A phenylalanine on a loop, close to an aspartate and to a pocket lined largely by helices, was the landmark of this site on the symmetrical bis(5'-nucleosyl)-tetraphosphatase of an Oscillospiraceae bacterium. The binder was a 126-residue nanobody. Every structure and binding effect described here was computed, not measured.

Target sequence: MCKEITVAALDTLRALVGEKMSEYRFAHTRGVEQAVGELCALYLPEAAPQLRAAALLHDITKEWPREQAAAYIEAHGIALRPDEAASPKIWHGITAPLVIADEFSAFATPTVLSAVRWHTTGRSGMTLTEALLYLADYMEPTRTFADCVALRQAFFEAEPEKMDMAARLRHLWRVLLLSFDDTLAALAAEGAPVCADTLAAREYAAKMISRKEAEV

Starting nanobody: QVQLQESGGGLVQAGGSLRLSCAASGSIISGNSLGWYRQAPGKEREFVAGITRRDITNYADSVKGRFTISRDNAKNTVYLQMNSLKPEDTAVYYCAVEPSYHPYSEDDDPEKSAYWGQGTQVTVSS

A model of the two together, with the target as the first chain:
């Protein structure tokens, strides 16, 4: 049976997810759901049900102890690259899609799984739905980090709703490039390892700004 | 050990100006976001102004157009220029160094992870 993600399904999912995380994490999760709704209205309205589901599920394994996440990754036969192993805070992008497939299979569409998989690091060739979840996670309204507030202002004060789609997509990639540059600088300042996927995502965003209506 | 030292507070008449400075020990200014907060007697501490690593600024609505945050990475110092001061600006002003956001972070609340200065009193008389 081909299953659409309905409002009722999202309501049920939201209640289930709320029971699986702290109140603080759930407030953020709800903020991401709101943010993807706004972004989908601007870029891809038909993806809103899937991206709301992805938003609700993106951090489902975020609060796992490191040892639990490592064991789960090993049990699924996944070999981490050295740069991935050095950055345990990205592991929930690996573990969450596996949990979604195992325990939330009604929502385990390719779009949901890929958006969740790449929401922390980005990747080279990231799709529009992957880009929208990444951005929503960064700038959702409950985040009070100055960088998040600044990125949200940069995105909305340009009035993307008044742009044609080609300009609006270029604006999206410009804001994503800012986010990747800020991320790389923040990781460098704290002496933290950088996942190769984030470096590649940054390069991809720069390329997309230079290209007209790149592959979406 | 990070230490923050605010200076430049004082008494000023309404309509006047003050410039607050916050000097940091160590080299933490260039890699982090910086903020000014204030706390009036009997009130919760509130955000005033922030500046990102890329010098992107944001302000509380109550101070927009009157206050300017800036920094000097070479001097490891952040500033708050306060113009057109009003009696309701009376508060203790705190400098904060907040962790910069990145998606790999554990921290979801920058205020809880911030390093705070001791505060400097600003009093605006009518």
């Amino acid at each position: 049976m081909c299953k659409e993600i309905t409002v009722a399904a999202l309501d049920t999912l939201r209640a289930l997810v709320g029971e699986k995380m702290s109140e603080y994490r759930f407030a953020h999760t709800r903020g991401v759901e709101q943010a993807v709704g706004e972004l989908c209205a601007l870029y891809l309205p038909e993806a809103a049900p899937q991206l709301r589901a992805a938003a609700l599920l993106h951090d489902i394994t975020k609060e796992w102890p490191r040892e639990q996440a490592a064991a789960y990754i090993e049990a699924h036969g996944i070999a981490l690259r050295p740069d991935e192993a050095a950055s345990p805070k990205i592991w929930h992008g690996i573990t969450a899609p596996l949990v979604i497939a195992d325990e939330f299979s009604a929502f385990a569409t390719p779009t949901v799984l890929s958006a969740v998989r790449w929401h922390t690091t980005g990747r080279s060739g990231m799709t529009l739905t992957e880009a929208l979840l990444y951005l929503a996670d960064y700038m959702e309204p409950t985040r009070t980090f100055a960088d998040c507030v600044a990125l949200r202002q940069a995105f909305f004060e340009a009035e993307p709703e008044k742009m044609d789609m080609a300009a609006r997509l270029r604006h999206l990639w410009r804001v994503l490039l800012l986010s990747f540059d800020d991320t790389l600088a923040a990781l460098a300042a704290e002496g933290a390892p950088v996942c190769a996927d984030t470096l590649a995502a940054r390069e991809y965003a720069a390329k997309m700004i230079s290209r007209k209506e790149a592959e979406v | 050990q990070v230490q923050l030292q605010e200076s430049g507070g004082g008494l000023v008449q309404a309509g006047g100006s003050l410039r607050l400075s916050c000097a940091a020990s160590g080299s933490i200014i260039s890699g982090n976001s910086l903020g000014w907060y204030r706390q009036a007697p009997g009130k919760e501490r509130e955000f005033v102004a922030g500046i990102t690593r890329r010098d992107i600024t944001n302000y509380a609505d109550s101070v927009k157009g009157r206050f300017t945050i800036s920094r000097d990475n070479a001097k490891n110092t952040v500033y708050l220029q306060m113009n057109s001061l009003k009696p309701e600006d009376t508060a203790v002003y705190y400098c904060a160094v907040e962790p910069s956001y990145h998606p790999y972070s554990e921290d979801d609340d920058p205020e809880k992870s911030a390093y705070w200065g001791q505060g400097t009193q600003v009093t605006v008389s009518s």

Numbering runs sequentially along each chain and follows no antibody scheme. At the start, CDR3 supplied most of the interface: binder Tyr101 and Pro110 lay against that phenylalanine, target Phe145, while binder His102, Pro103 and Tyr104 occupied the pocket. Each mutant was built from and compared with the baseline, the best design up to that point.

## Mutant 1: position 99

With methionine in place of Pro99 in CDR3, the predicted interaction with the target was weakened. Both side chains only grazed target Phe145, so the swap may have sacrificed proline's rigidity for no new contact. It was discarded.

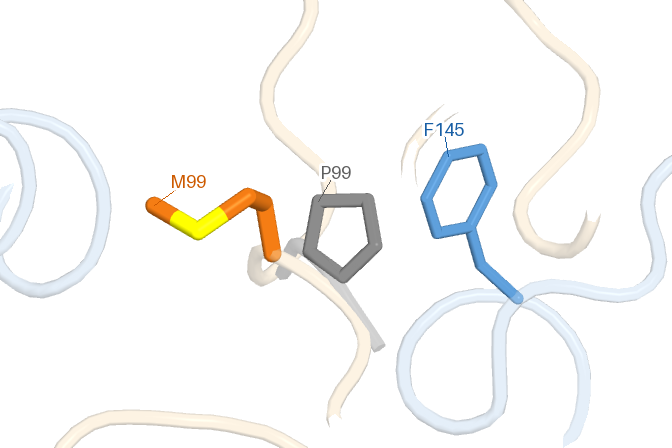
Methionine (orange) in place of binder Pro99 (gray), beside target Phe145 (blue). Only one of the repeated predictions is pictured each time, with dashes for its possible hydrogen bonds; only those that persist from model to model count as bonds in the text.

## Mutant 2: position 101

Given methionine in place of Tyr101 in CDR3, the model expected improved binding. The flexible methionine stayed against target Arg143, Phe145 and Cys148, but gave up tyrosine's contact with Tyr138 and its hydrogen bonds to Arg143 and Asp147.

Those losses do not explain a gain, which may have arisen elsewhere. Framework Tyr37 and Phe47 engaged target Thr144 and Val149, respectively, although CDR2 lost contacts, including the salt bridge from Arg53 to target Asp182. This mutant became the baseline.

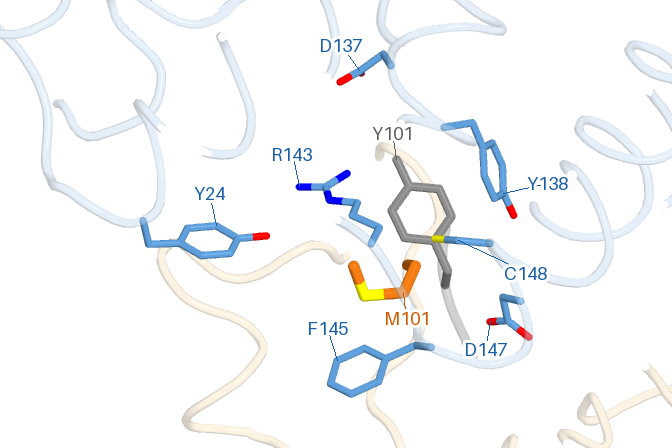
Methionine in place of binder Tyr101, among target Tyr138, Arg143, Phe145 and Cys148.

## Mutant 3: positions 34, 99 and 100

Arginine in place of Leu34 in CDR1, methionine in place of Pro99 and alanine in place of Ser100 made the binder far inferior to the baseline in predicted binding. Arg34 found no stable partner, Met99 loosened the contact that proline now made with target Phe145, and Ala100 lacked the hydroxyl to bond with target Glu190. The blame could not be apportioned, and none was kept.

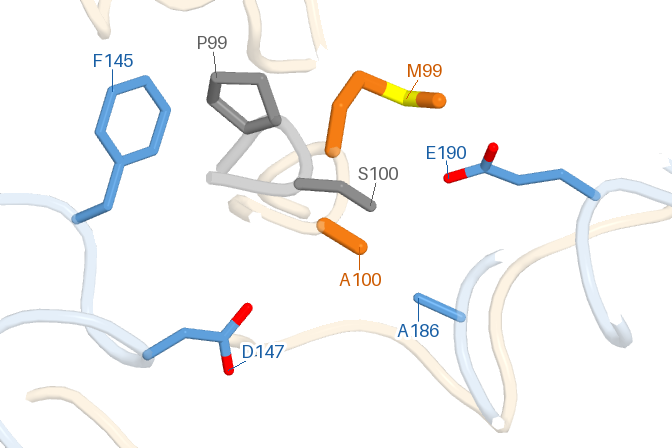
Alanine in place of binder Ser100 and methionine in place of Pro99, near target Phe145 and Glu190.

## Mutant 4: positions 98 and 110

With glutamine in place of Glu98 and leucine in place of Pro110, both in CDR3, the modelled interaction was strengthened. Gln98 kept glutamate's contact with target Phe145 and its hydrogen bond to the Ala146 backbone, without the charge. Pro110 had been resting on target Tyr24, whereas leucine laid its nonpolar branch against Thr144 and Phe145. The backbone of binder Met101 also gained hydrogen bonds to target Tyr138 and Asp147. Either swap could have helped, and both entered the baseline.

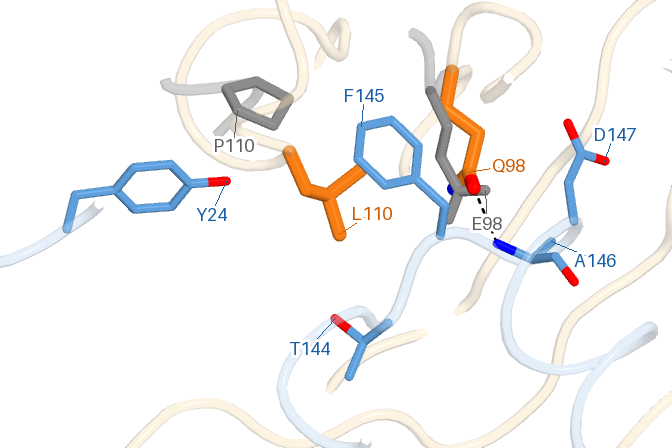
Glutamine in place of binder Glu98 and leucine in place of Pro110, with target Tyr24, Thr144, Phe145 and Ala146.

## Mutant 5: positions 101 and 109

Given tyrosine in place of Met101 and asparagine in place of Asp109, the model expected essentially unaltered binding. Tyrosine recovered its packing against target Tyr138 and its hydrogen bond to Arg143, while asparagine, like aspartate, leaned on target Tyr24. The restored contacts brought no clear net benefit, and the baseline stood.

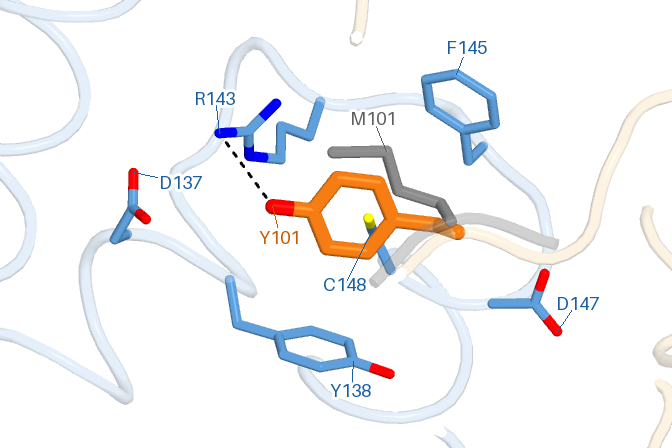
Tyrosine in place of binder Met101, among target Tyr138, Arg143 and Phe145.

## Mutant 6: positions 109 and 113

Glutamate in place of Asp109 and phenylalanine in place of Ser113, both in CDR3, left predicted binding far below the baseline. Aspartate had rested on target Tyr24 and serine had brushed Phe145, but neither larger replacement held a lasting contact. Framework Tyr37 and Phe47 also lost their holds on target Thr144 and Val149, suggesting that the binder had shifted. Both swaps were dropped.

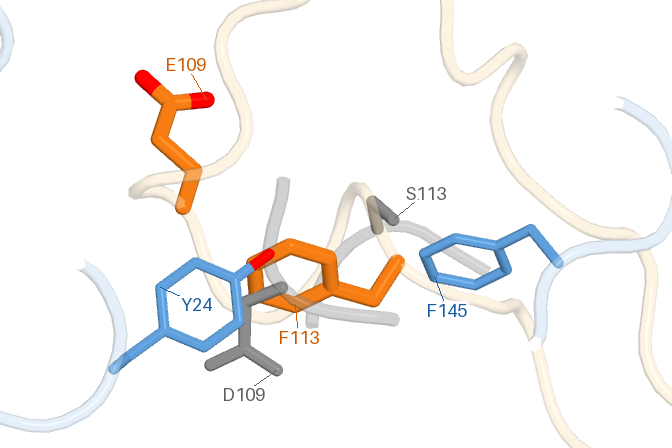
Glutamate in place of binder Asp109 and phenylalanine in place of Ser113, with target Tyr24 and Phe145 and the old binder overlaid on the new pose.

## Mutant 7: positions 104 and 108

With tryptophan in place of Tyr104 and isoleucine in place of Asp108 in CDR3, the computed interaction was greatly weakened. Tryptophan touched more of the pocket and bonded to the backbone of target Thr120, but lost tyrosine's hydrogen bonds to Thr198 and the Cys195 backbone. Isoleucine kept a backbone bond to target Tyr24 while forfeiting salt bridges to Arg25 and Arg143. Added bulk apparently could not repay these polar losses, and neither swap was retained.

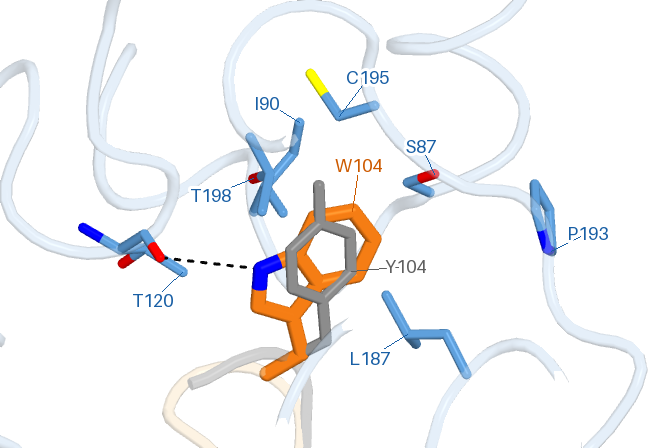
Tryptophan in place of binder Tyr104, among target Ile90, Thr120, Leu187, Cys195 and Thr198.

## Mutant 8: positions 59 and 110

Given serine in place of Tyr59 in CDR2 and phenylalanine in place of Leu110, the model expected sharply diminished binding. Ser59 preserved the main-chain hydrogen bond to target Gln153. Phe110 reached target Phe145 but no longer Thr144, against which binder Tyr37 also stopped packing. The rigid ring may have fitted less well than leucine, though removing Tyr59 could also have mattered. The baseline was unchanged.

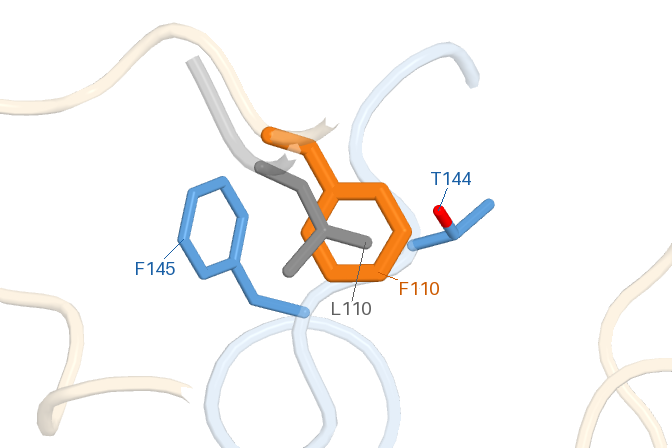
Phenylalanine in place of binder Leu110, beside target Thr144 and Phe145.

## Mutant 9: position 109

Asparagine in place of Asp109, on its own, left the binder on par with the baseline in predicted binding. The similarly sized side chains both lay against target Tyr24, so the negative charge appeared dispensable. The swap was not adopted here.

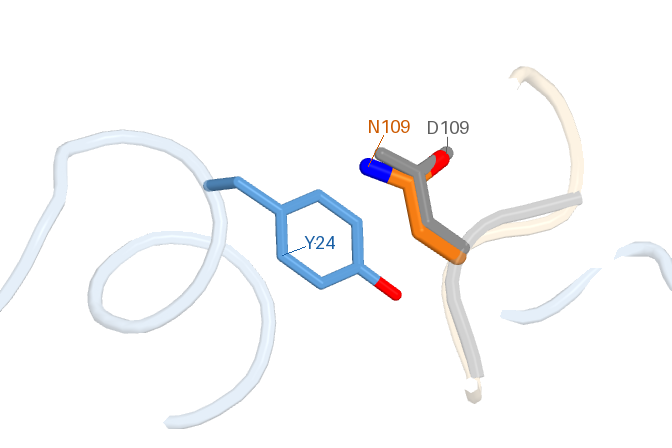
Asparagine in place of binder Asp109, beside target Tyr24.

## Mutant 10: positions 50 and 110

With alanine in place of Gly50 in CDR2 and methionine in place of Leu110, the predicted interaction was much weaker. The new methyl group met target Ala146, but binder Ser33 lost its hydrogen bond to target Asp147. Methionine, like phenylalanine before it, kept target Phe145 and lost Thr144. That repetition hinted that leucine's shape mattered, although neither replacement was tested alone. Both swaps were set aside.

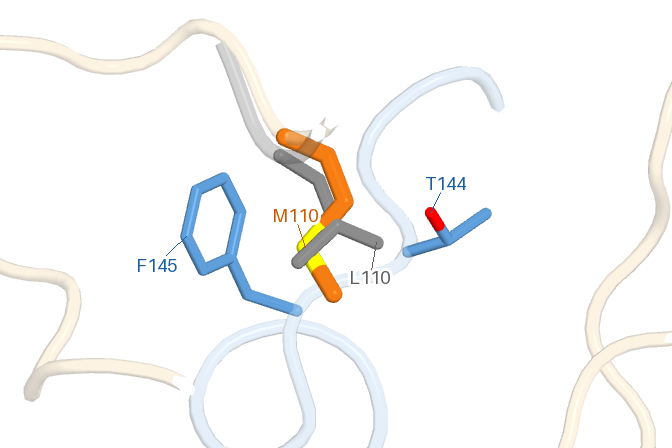
Methionine in place of binder Leu110, beside target Thr144 and Phe145.

## Mutant 11: position 51

Given threonine in place of Ile51 in CDR2, the model expected about the same binding. Either residue only skimmed target Ala146, which probably explains why a smaller, more polar side chain mattered little. The baseline kept isoleucine.

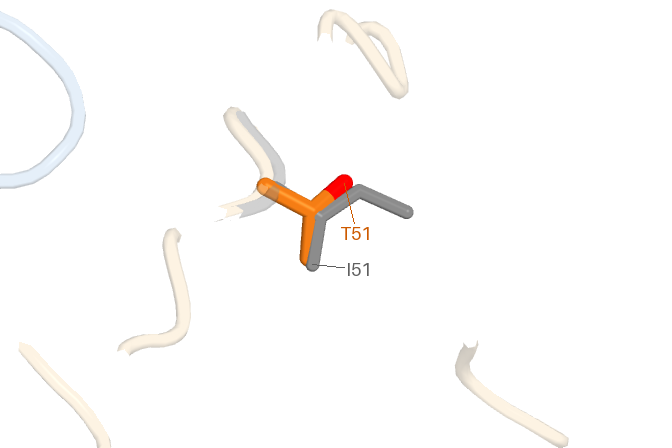
Threonine in place of binder Ile51, with no target residue near enough to draw.

## Mutant 12: positions 101, 105 and 109

Tyrosine in place of Met101, isoleucine in place of Ser105 and asparagine in place of Asp109 made the binder superior to the baseline in predicted binding. Ser105 had lacked a consistent partner, whereas isoleucine settled against target Phe145. Tyr101 again engaged target Tyr138 and Arg143, and Asn109 stayed on target Tyr24.

Mutant 5 had carried the other two swaps on the same baseline without benefit. The difference therefore pointed to Ile105, at least in their company, plausibly because it covered more of the target's aromatic ring. All three were carried forward.

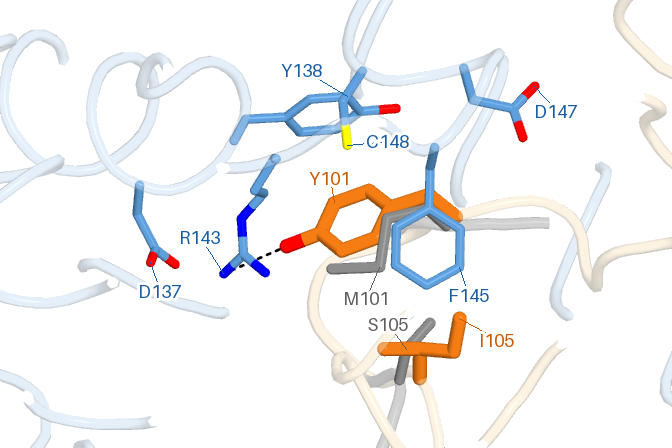
Tyrosine in place of binder Met101 and isoleucine in place of Ser105, with target Tyr138, Arg143 and Phe145.

## Mutant 13: position 113

With asparagine in place of Ser113, the modelled interaction was preserved. Both small polar residues made only glancing contact with target Phe145, consistent with a peripheral position. Serine remained in the baseline.

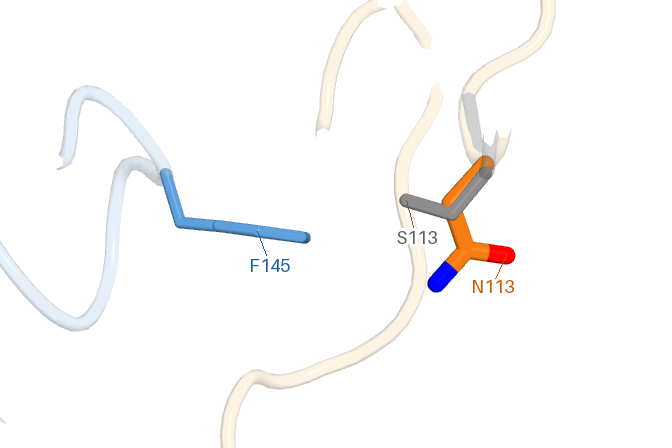
Asparagine in place of binder Ser113, near target Phe145.

## Mutant 14: positions 58, 103 and 109

Given histidine in place of Asn58 in CDR2, glutamine in place of Pro103 and leucine in place of Asn109, the model expected greatly diminished binding. Gln103 added hydrogen bonds to target His119, Tyr134, Asp137 and Thr183. However, His58 lost the bond to target Gln153, Leu109 left target Tyr24, and framework Tyr37 and Phe47 released target Thr144. New bonds in the pocket apparently did not offset these losses, and losing proline may also have loosened CDR3. Nothing was kept.

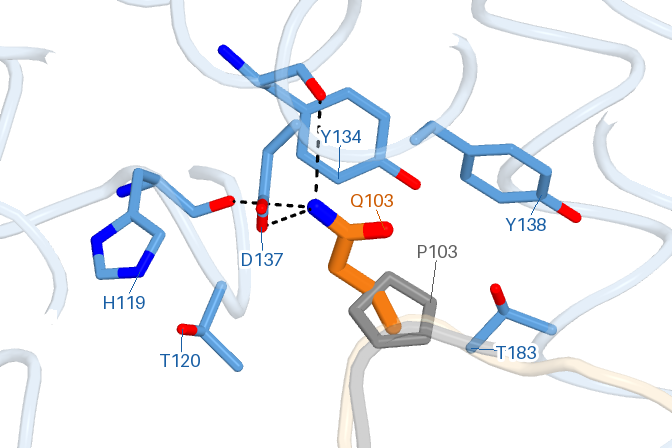
Glutamine in place of binder Pro103, among target His119, Tyr134, Asp137 and Thr183.

## Mutant 15: positions 59 and 101

Leucine in place of Tyr59 and tryptophan in place of Tyr101 left predicted binding level with the baseline. Position 59 still bonded to target Gln153 through its backbone. Tryptophan lost the hydrogen bond to target Arg143 but still covered that residue, Tyr138, Phe145 and Cys148, suggesting that packing counted for more here. Neither swap was adopted.

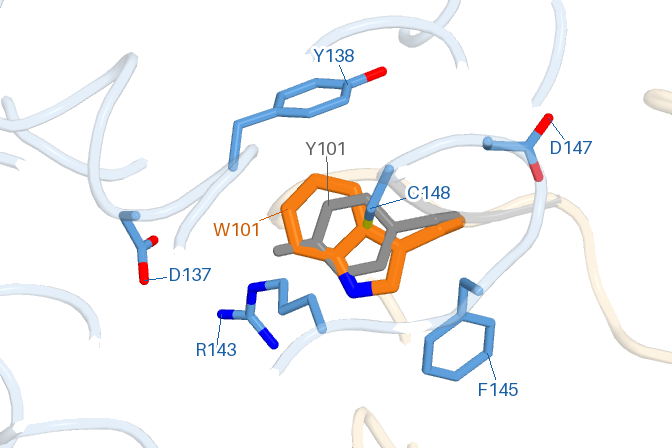
Tryptophan in place of binder Tyr101, among target Tyr138, Arg143, Phe145 and Cys148.

## Mutant 16: position 98

With glutamate in place of Gln98, the computed interaction was greatly weakened. Both residues touched target Phe145 and bonded to the Ala146 backbone, so their direct contacts did not explain the drop. The restored charge may have been costly to bury near target Asp147, and binder Asn58 also lost its bond to target Gln153. This lone reversal supported a role for glutamine in mutant 4, and Gln98 stayed.

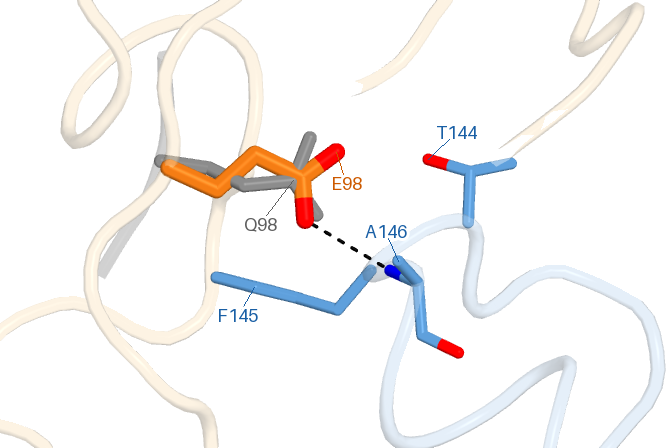
Glutamate in place of binder Gln98, beside target Thr144, Phe145 and Ala146.

## Mutant 17: positions 34, 104 and 108

Given phenylalanine in place of Leu34, phenylalanine in place of Tyr104 and asparagine in place of Asp108, the model expected much poorer binding. Position 34 still hardly reached target Ala146. Phe104 sat in the pocket but had no hydroxyl to bond with target Cys195 and Thr198, while Asn108 traded salt bridges with target Arg25 and Arg143 for a hydrogen bond to Arg25. As in mutant 7, positions 104 and 108 changed together, leaving their separate costs unknown. The swaps were discarded.

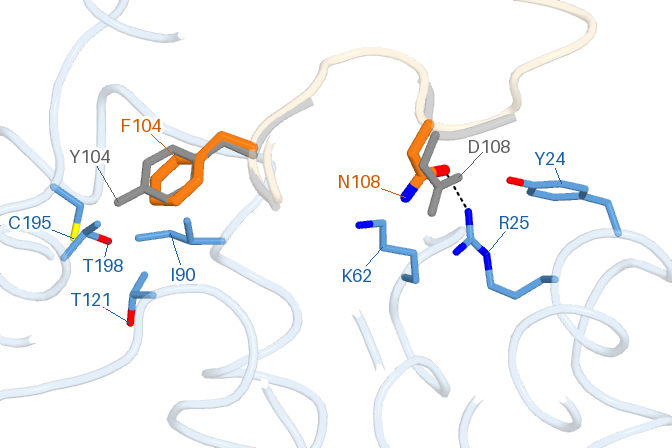
Phenylalanine in place of binder Tyr104 and asparagine in place of Asp108, with target Arg25, Arg143, Cys195 and Thr198.

## What the predictions favor

Mutant 12 was the best design overall, with predicted binding far better than at the start and a confidently modelled interface. It differed from the starting nanobody by Gln98, Ile105, Asn109 and Leu110, position 101 having returned to tyrosine.

Final nanobody: QVQLQESGGGLVQAGGSLRLSCAASGSIISGNSLGWYRQAPGKEREFVAGITRRDITNYADSVKGRFTISRDNAKNTVYLQMNSLKPEDTAVYYCAVQPSYHPYIEDDNLEKSAYWGQGTQVTVSS

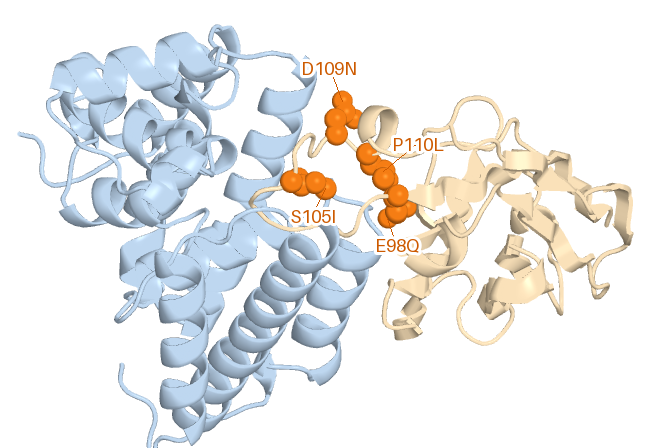
The final complex, with the target in pale blue, the binder in pale orange and the side chains that differ from the start as orange spheres.

The predictions favor surrounding target Phe145 with uncharged side chains. The evidence was clearest for binder Gln98 and Ile105, with support for Pro99 and, less directly, Leu110. Position 101 accepted tyrosine, methionine or tryptophan, all large and mostly nonpolar, while position 109 accepted aspartate or asparagine against target Tyr24.

They also favor keeping the binder's polar anchors, though these were only ever changed alongside other residues: Tyr104 with its hydroxyl in the pocket beside Pro103, acidic Asp108 against target Arg25 and Arg143, and Asn58 at target Gln153. Framework contact with target Thr144 seems worth preserving, since it receded in several of the poorest mutants. The predictions argue against a negative charge at position 98 and methionine at 99, and more tentatively against larger side chains at 109, aromatic rings at 110 or 113, and any extra packing bought at the cost of those anchors.